Q: The target is a bacterial DUF1905 domain-containing protein.

Target sequence: MSDHVFHAQVWEHSPDEPGSRHFLTLPADVAEDVAFEAGPRGGFGSVRVEVTVGRSTWRTSLFPDSKAGTFVLPMKKPVRLANDLHAGDTCEVRLTLVGS

Starting binder: SAKKKAKKLLKKLKKLVEDFYGVDDAGAVIDETKDAYNLWTSEEVIKGGKETDVIIKVTVTKDGYKVLTRAPKKLTKKVLKLAKKVLG

Computed backbone of the complex, before any changes:
Amino acid sequence: MSDHVFHAQVWEHSPDEPGSRHFLTLPADVAEDVAFEAGPRGGFGSVRVEVTVGRSTWRTSLFPDSKAGTFVLPMKKPVRLANDLHAGDTCEVRLTLVGS
Amino acid sequence: SAKKKAKKLLKKLKKLVEDFYGVDDAGAVIDETKDAYNLWTSEEVIKGGKETDVIIKVTVTKDGYKVLTRAPKKLTKKVLKLAKKVLG
């Protein structure tokens, strides 16, 4: 299992869009590595990961962004509050695929 | 439109999961591919002292929809009813 370390900017959906409000987008090279390491993803198509941002470490899933050819990572409110992260902020992300 | 229905369903799925677990932080993602809208709703939960995740995927195509869940049976039944109500 390899650690993936990168910087990403927190972004927010507009108020009229469905779904989670805040995300990170994986850089293309990281997304390619993650997809290769994950291999076949079954029917869900998501990738389970353990993520560290600032003082927070949690388990979640990466979801495909087919238009951009990458994955998005939901940035839940407790994580954002613990790390004083807002839309537009850049943070360092460490993630590892959680074994099957 | 199919896109509008998919967005409506995703909002309702997020609320359904949040209501089921009494939380306000369920993950919810929509992704459009060539042939489908893929919707995910997820939540990390602790059950019996062990961390598990709940994930619900609904795929919407021109020909219908498909539901895939890793979730309690009671929640899965509610998801199926909701998908039929919105998409069917």
């Amino acid at each position: 299992m390899s650690d993936h370390v990168f910087h990403a900017q927190v972004w927010e959906h507009s108020p009229d869009e469905p779904g989670s409000r805040h995300f990170l987008t994986l850089p293309a090279d990281v997304a390619e590595d993650v997809a290769f390491e994950a291999g076949p993803r079954g029917g869900f198509g998501s990738v389970r990961v353990e993520v560290t941002v600032g003082r927070s470490t949690w388990r979640t899933s990466l979801f495909p962004d087919s238009k951009a050819g990458t994955f998005v990572l939901p940035m839940k409110k407790p994580v954002r509050l613990a790390n004083d992260l807002h839309a537009g902020d850049t943070c360092e992300v460490r993630l590892t695929l959680v074994g099957s | 439109s199919a896109k509008k229905k998919a967005k409506k369903l995703l909002k309702k799925l997020k609320k359904l999961v949040e209501d089921f677990y009494g939380v306000d932080d369920a993950g919810a993602v929509i992704d459009e591919t060539k042939d489908a809208y893929n919707l995910w709703t997820s939540e990390e939960v602790i059950k019996g002292g062990k961390e598990t995740d709940v994930i619900i995927k609904v795929t919407v195509t021109k020909d219908g929809y498909k539901v895939l869940t890793r979730a309690p049976k009671k929640l899965t039944k509610k998801v199926l009813k909701l998908a039929k109500k919105v998409l069917g």

A: All structures and effects on binding here are computed predictions, presumably reasonable guesses rather than measurements.

Q: What does A28H do?

A: The binder's Ala28, in strand 1, only grazes target Phe23. This design scores below the start. His28 hydrogen-bonds to target Arg21 and rests against it, so the contacts don't explain the drop.

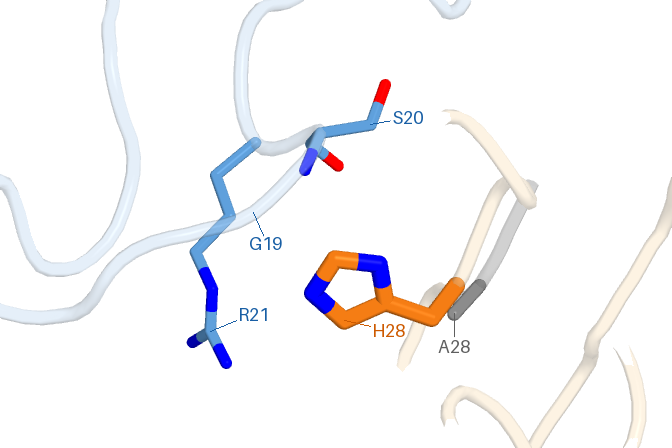
A28H is shown with target Gly19, Ser20 and Arg21, with the old side chain gray, the new one orange and target residues blue. Each close-up shows one of several predicted models, with close polar atoms joined by dashes; the text follows the consensus of the predictions, so the two can differ.

Q: And T33V, along the same strand?

A: Thr33 just brushes target Ser66. The design scores far below the start, which remains the current lead. It cannot be placed reliably on the target, so whether the missing hydroxyl is the cause stays unclear.

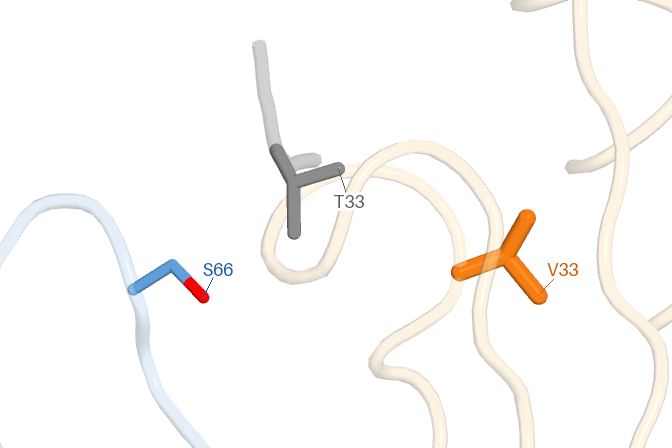
T33V is laid onto the earlier design's pose, with target Ser66.

Q: What about L10N, in helix 1?

A: Leu10 has no consistent contact with the target, yet replacing it scores below the current lead. Asn10 has none either, though contacts shift elsewhere. Asparagine is a poor helix former and may unsettle the binder's fold.

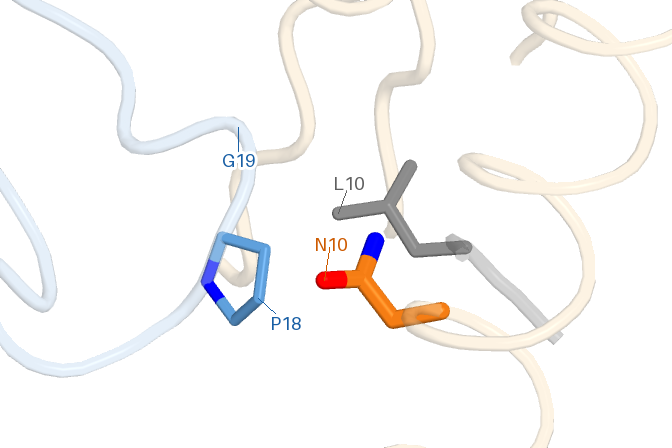
L10N appears with target Pro18 and Gly19.

Q: How does K14Q fare, a turn further along?

A: Lys14 lightly touches target Gly19. This design scores above the start and becomes the current lead. Gln14 hydrogen-bonds to the Gly19 backbone, and binder Glu44 gains a hydrogen bond to target Thr60. A neutral amide probably suits the loop's exposed backbone better than a long, charged side chain.

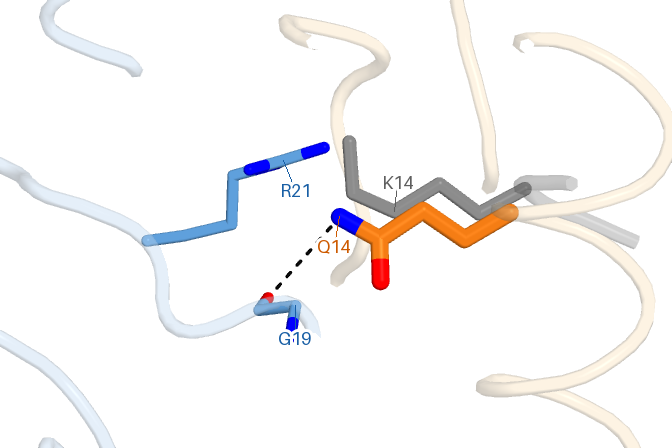
K14Q is drawn with target Gly19 and Arg21.

Q: What if E51D and K57V come together in strand 3?

A: Glu51 skims target Arg48, Trp58, Arg59 and Lys76, while Lys57 hydrogen-bonds to the target's Gly43 backbone and lies against Phe44. The pair scores far below the current lead. Asp51 meets Arg59 and Val57 still touches Phe44, but the Gly43 bond disappears, as does binder Trp40's bond to the Phe44 backbone. A looser hold on that loop may be responsible, though neither mutation can be blamed alone.

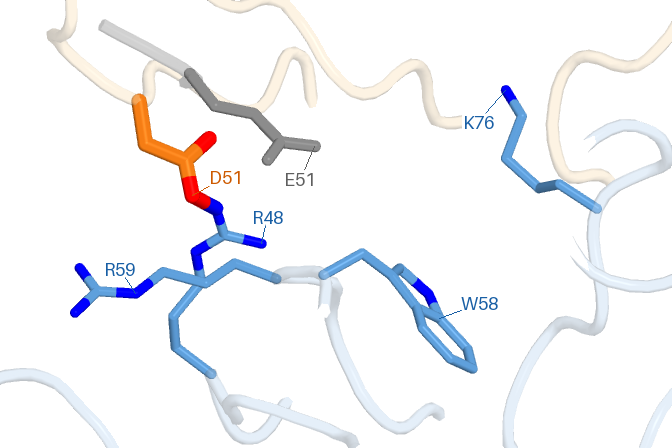
E51D is shown with target Arg48, Trp58, Arg59 and Lys76.

Q: And G27T with R70K?

A: Gly27, in strand 1, makes no lasting contact; Arg70, in strand 4, rests on target Phe44 near the like-charged Arg48. The design scores above the current lead, and both mutations are kept. Thr27 sits against target Phe63 and Pro74, Lys70 only grazes Phe44, and binder Asp25 now reaches target Lys76 and Lys77. Added packing, eased repulsion or both could account for the gain.

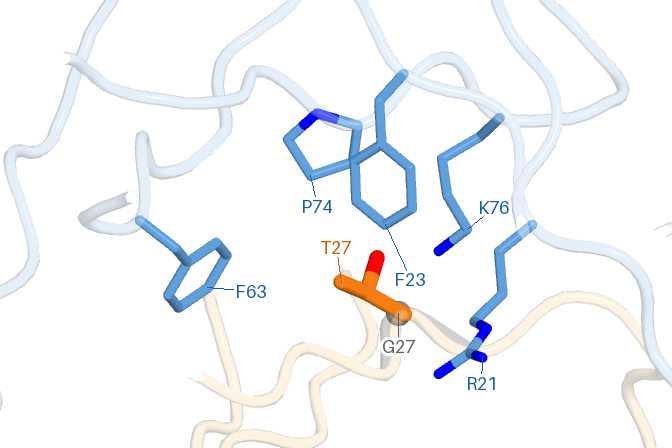
G27T appears with target Arg21, Phe23, Phe63, Pro74 and Lys76.

Q: What happens with D53W?

A: Asp53, in strand 3, forms a salt bridge with target Arg48 and a hydrogen bond with Ser61. Tryptophan scores above it, giving a new current lead. Trp53 gives up both polar links but stays against Arg48. A broad aromatic ring may pair well with arginine while costing less to remove from water than a carboxylate.

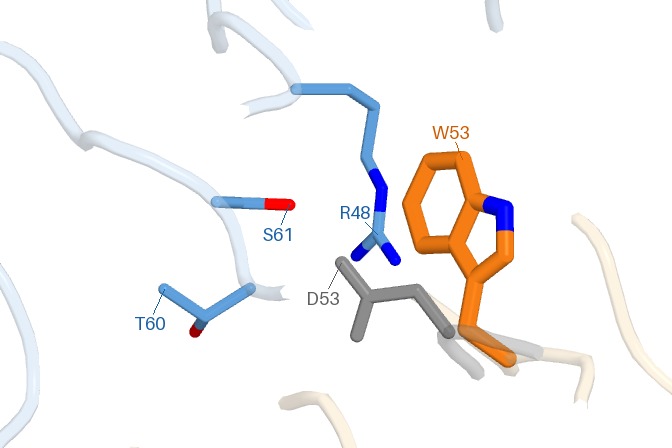
D53W is drawn with target Arg48, Thr60 and Ser61.

Q: How about W40Y plus L68K?

A: Trp40, in strand 2, hydrogen-bonds to the target's Phe44 backbone and leans on Phe63 and Pro64. Leu68, in strand 4, lies against target Gly43 and Phe44. The design scores about level with the current lead and is not kept. The new residues preserve these contacts, and Tyr40 also presses on Phe44, suggesting that another hydrogen-bonding aromatic can serve here.

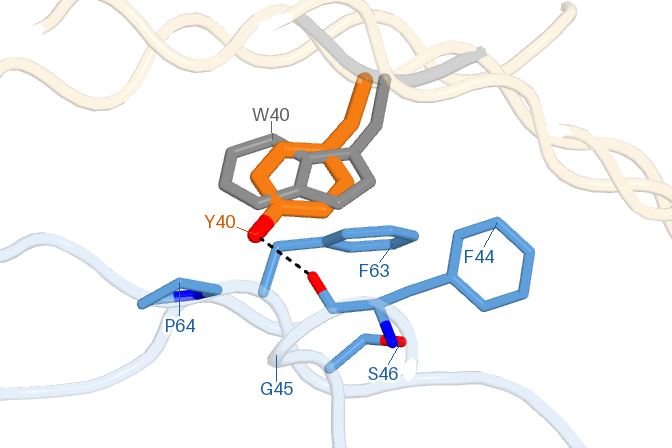
W40Y is shown with target Phe44, Gly45, Ser46, Phe63 and Pro64.

Q: What does D31Y do?

A: Asp31, in strand 1, hydrogen-bonds to the side chain and backbone of target Ser66, beside the like-charged Asp65. The design scores far below the current lead. Tyr31 lies against target Phe63 and Pro64 instead. The lost Ser66 bonds probably matter more than the new packing or any relief from repulsion.

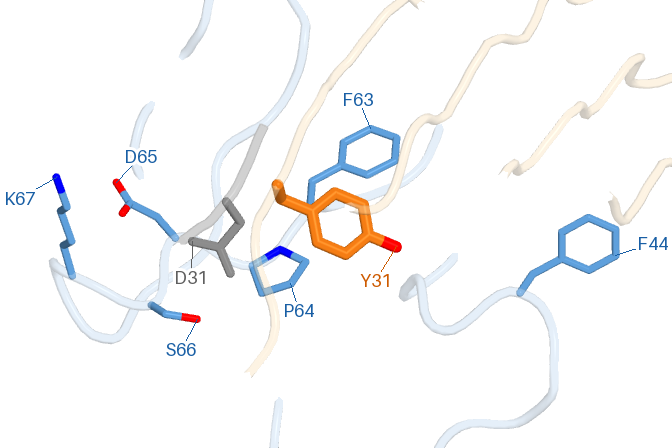
D31Y appears with target Phe44, Phe63, Pro64, Asp65, Ser66 and Lys67.

Q: And W53Y?

A: Trp53 rests against target Arg48. Tyrosine scores much the same, so tryptophan stays. Tyr53 makes the same contact, which suggests that either ring is enough.

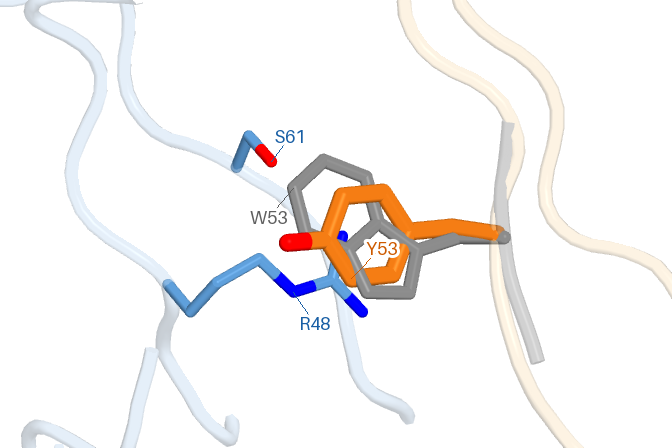
W53Y is drawn with target Arg48 and Ser61.

Q: Back in helix 1, what about L10V?

A: In the current lead, Leu10 touches target Pro18. The valine design scores on a par with it. Val10 merely brushes target Arg21, while binder Lys11 gains a salt bridge with target Glu17, perhaps offsetting the lost contact.

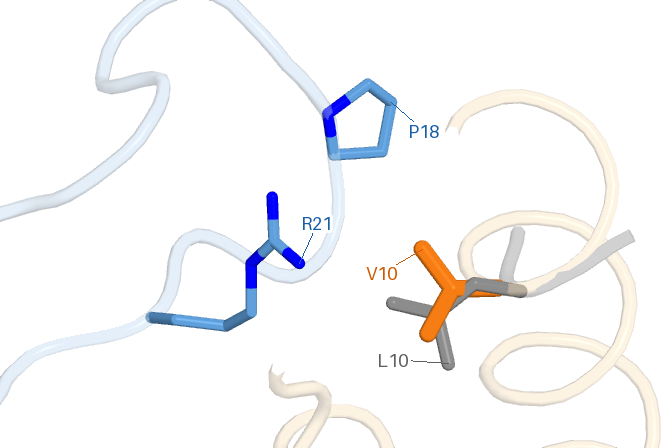
L10V is shown with target Pro18 and Arg21.

Q: What about L10F?

A: This again replaces the leucine against target Pro18, and the score hardly moves. Phe10 lies on target Arg21, binder Gln14 hydrogen-bonds to that arginine, and the same Lys11 salt bridge appears. These contacts apparently bring no net benefit.

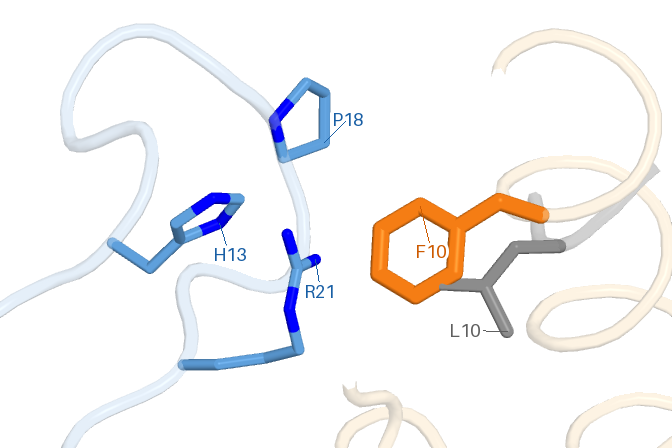
L10F appears with target His13, Pro18 and Arg21.

Q: And L10K?

A: Exchanging the leucine on target Pro18 for lysine scores about even with the current lead, so Leu10 stays. Lys10 only skims target His13. The Pro18 contact seems dispensable, and asparagine's drop, in an earlier background, may reflect the fold more than the interface.

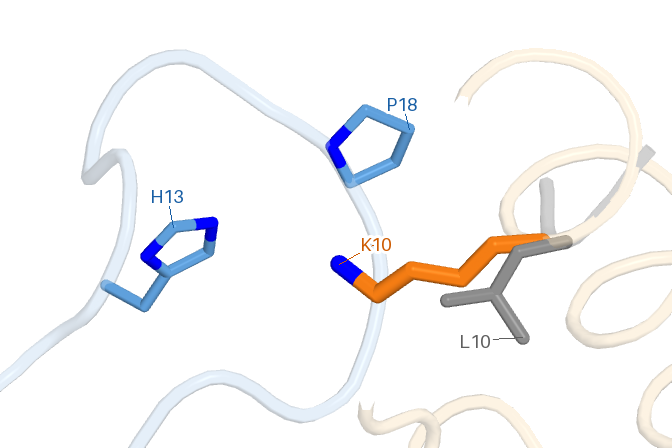
L10K is drawn with target His13 and Pro18.

Q: How do V29L and I55L fare together?

A: Val29, in strand 1, contacts target Phe23 and Phe63; Ile55, in strand 3, contacts target Phe44 and Phe63. The pair roughly ties the current lead and is set aside. Both leucines keep those partners, so hydrophobic character may matter more than exact shape.

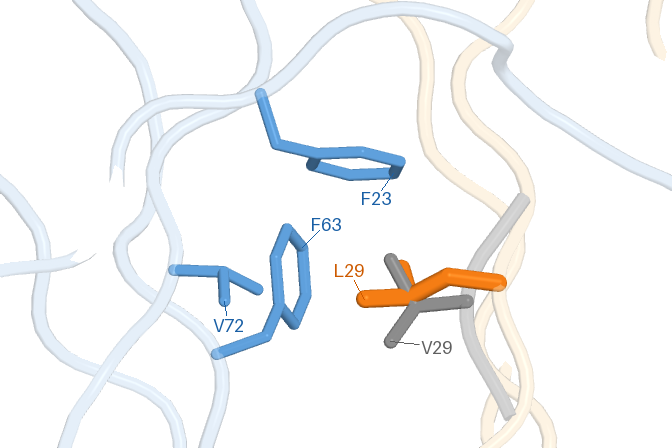
V29L is shown with target Phe23, Phe63 and Val72.

Q: What does L68K do alone?

A: Leu68 sits against target Gly43 and Phe44. The design scores alongside the current lead without replacing it. Lys68 touches the same residues, its hydrocarbon stem plausibly standing in for leucine.

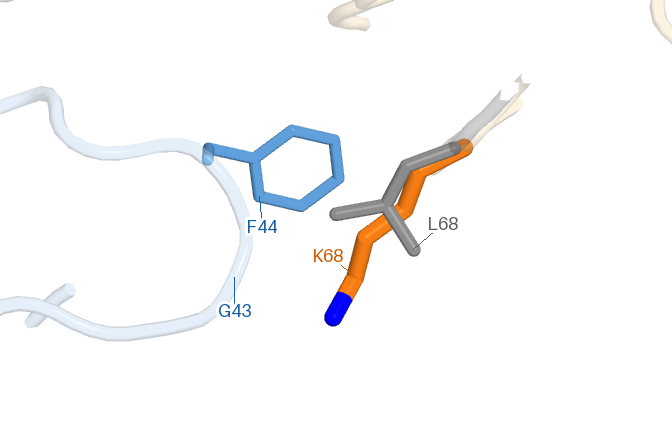
L68K appears with target Gly43 and Phe44.

Q: And K57R?

A: Lys57 hydrogen-bonds to the target's Gly43 backbone and lies along Phe44. With arginine the score is essentially unchanged, and lysine stays. Arg57 keeps those contacts and adds a bond to the Phe44 backbone, so either long donor seems adequate.

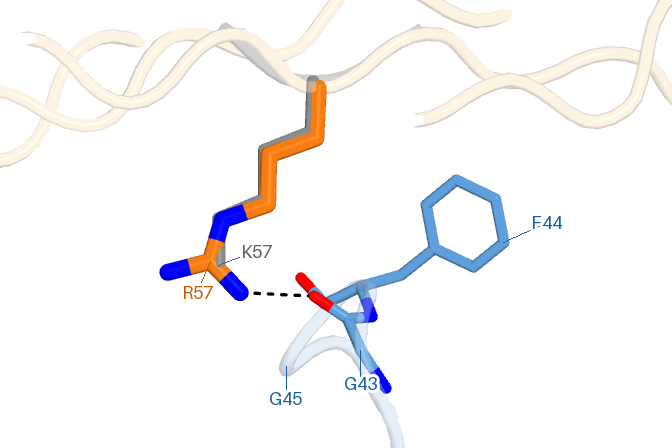
K57R is drawn with target Gly43, Phe44 and Gly45.

Q: Which design is best overall?

A: The one carrying K14Q, G27T, D53W and R70K scores far above the start, with a confidently predicted interface.

Its sequence: SAKKKAKKLLKKLQKLVEDFYGVDDATAVIDETKDAYNLWTSEEVIKGGKETWVIIKVTVTKDGYKVLTKAPKKLTKKVLKLAKKVLG

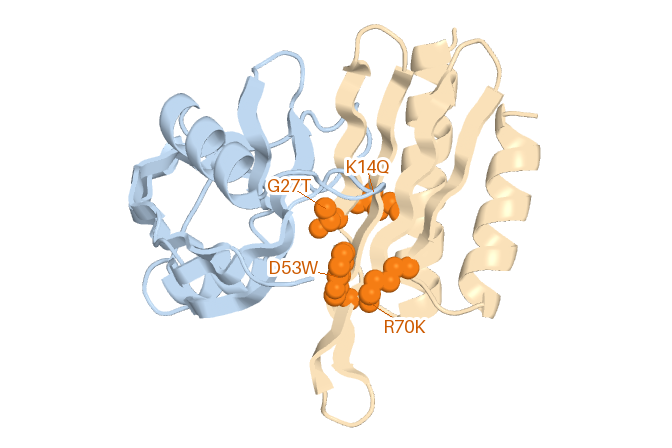
The final complex shows the target in pale blue and the binder in pale orange, with side chains that differ from the start as orange spheres.

Q: What does this target want from a binder?

A: The predictions favor a sheet that covers the target's Phe23, Phe44 and Phe63. On the binder, that means aliphatic side chains at 29 and 55, a hydrogen-bonding aromatic at 40, and leucine or lysine at 68. Thr27 and Lys70 are favored as a pair, as is an aromatic ring at 53 on its own, against target Arg48.

Around that patch, they favor binder Asp31 bonding to target Ser66, lysine or arginine at 57 reaching the target's Gly43 backbone, and glutamine at 14. In the final model, binder Asp24, Glu43 and Glu44 pair with target Lys77, Lys76 and Arg48 respectively, though no design varies them. The choices to avoid are tyrosine at 31, valine at 33 and E51D with K57V, followed by histidine at 28 and asparagine at the otherwise tolerant position 10.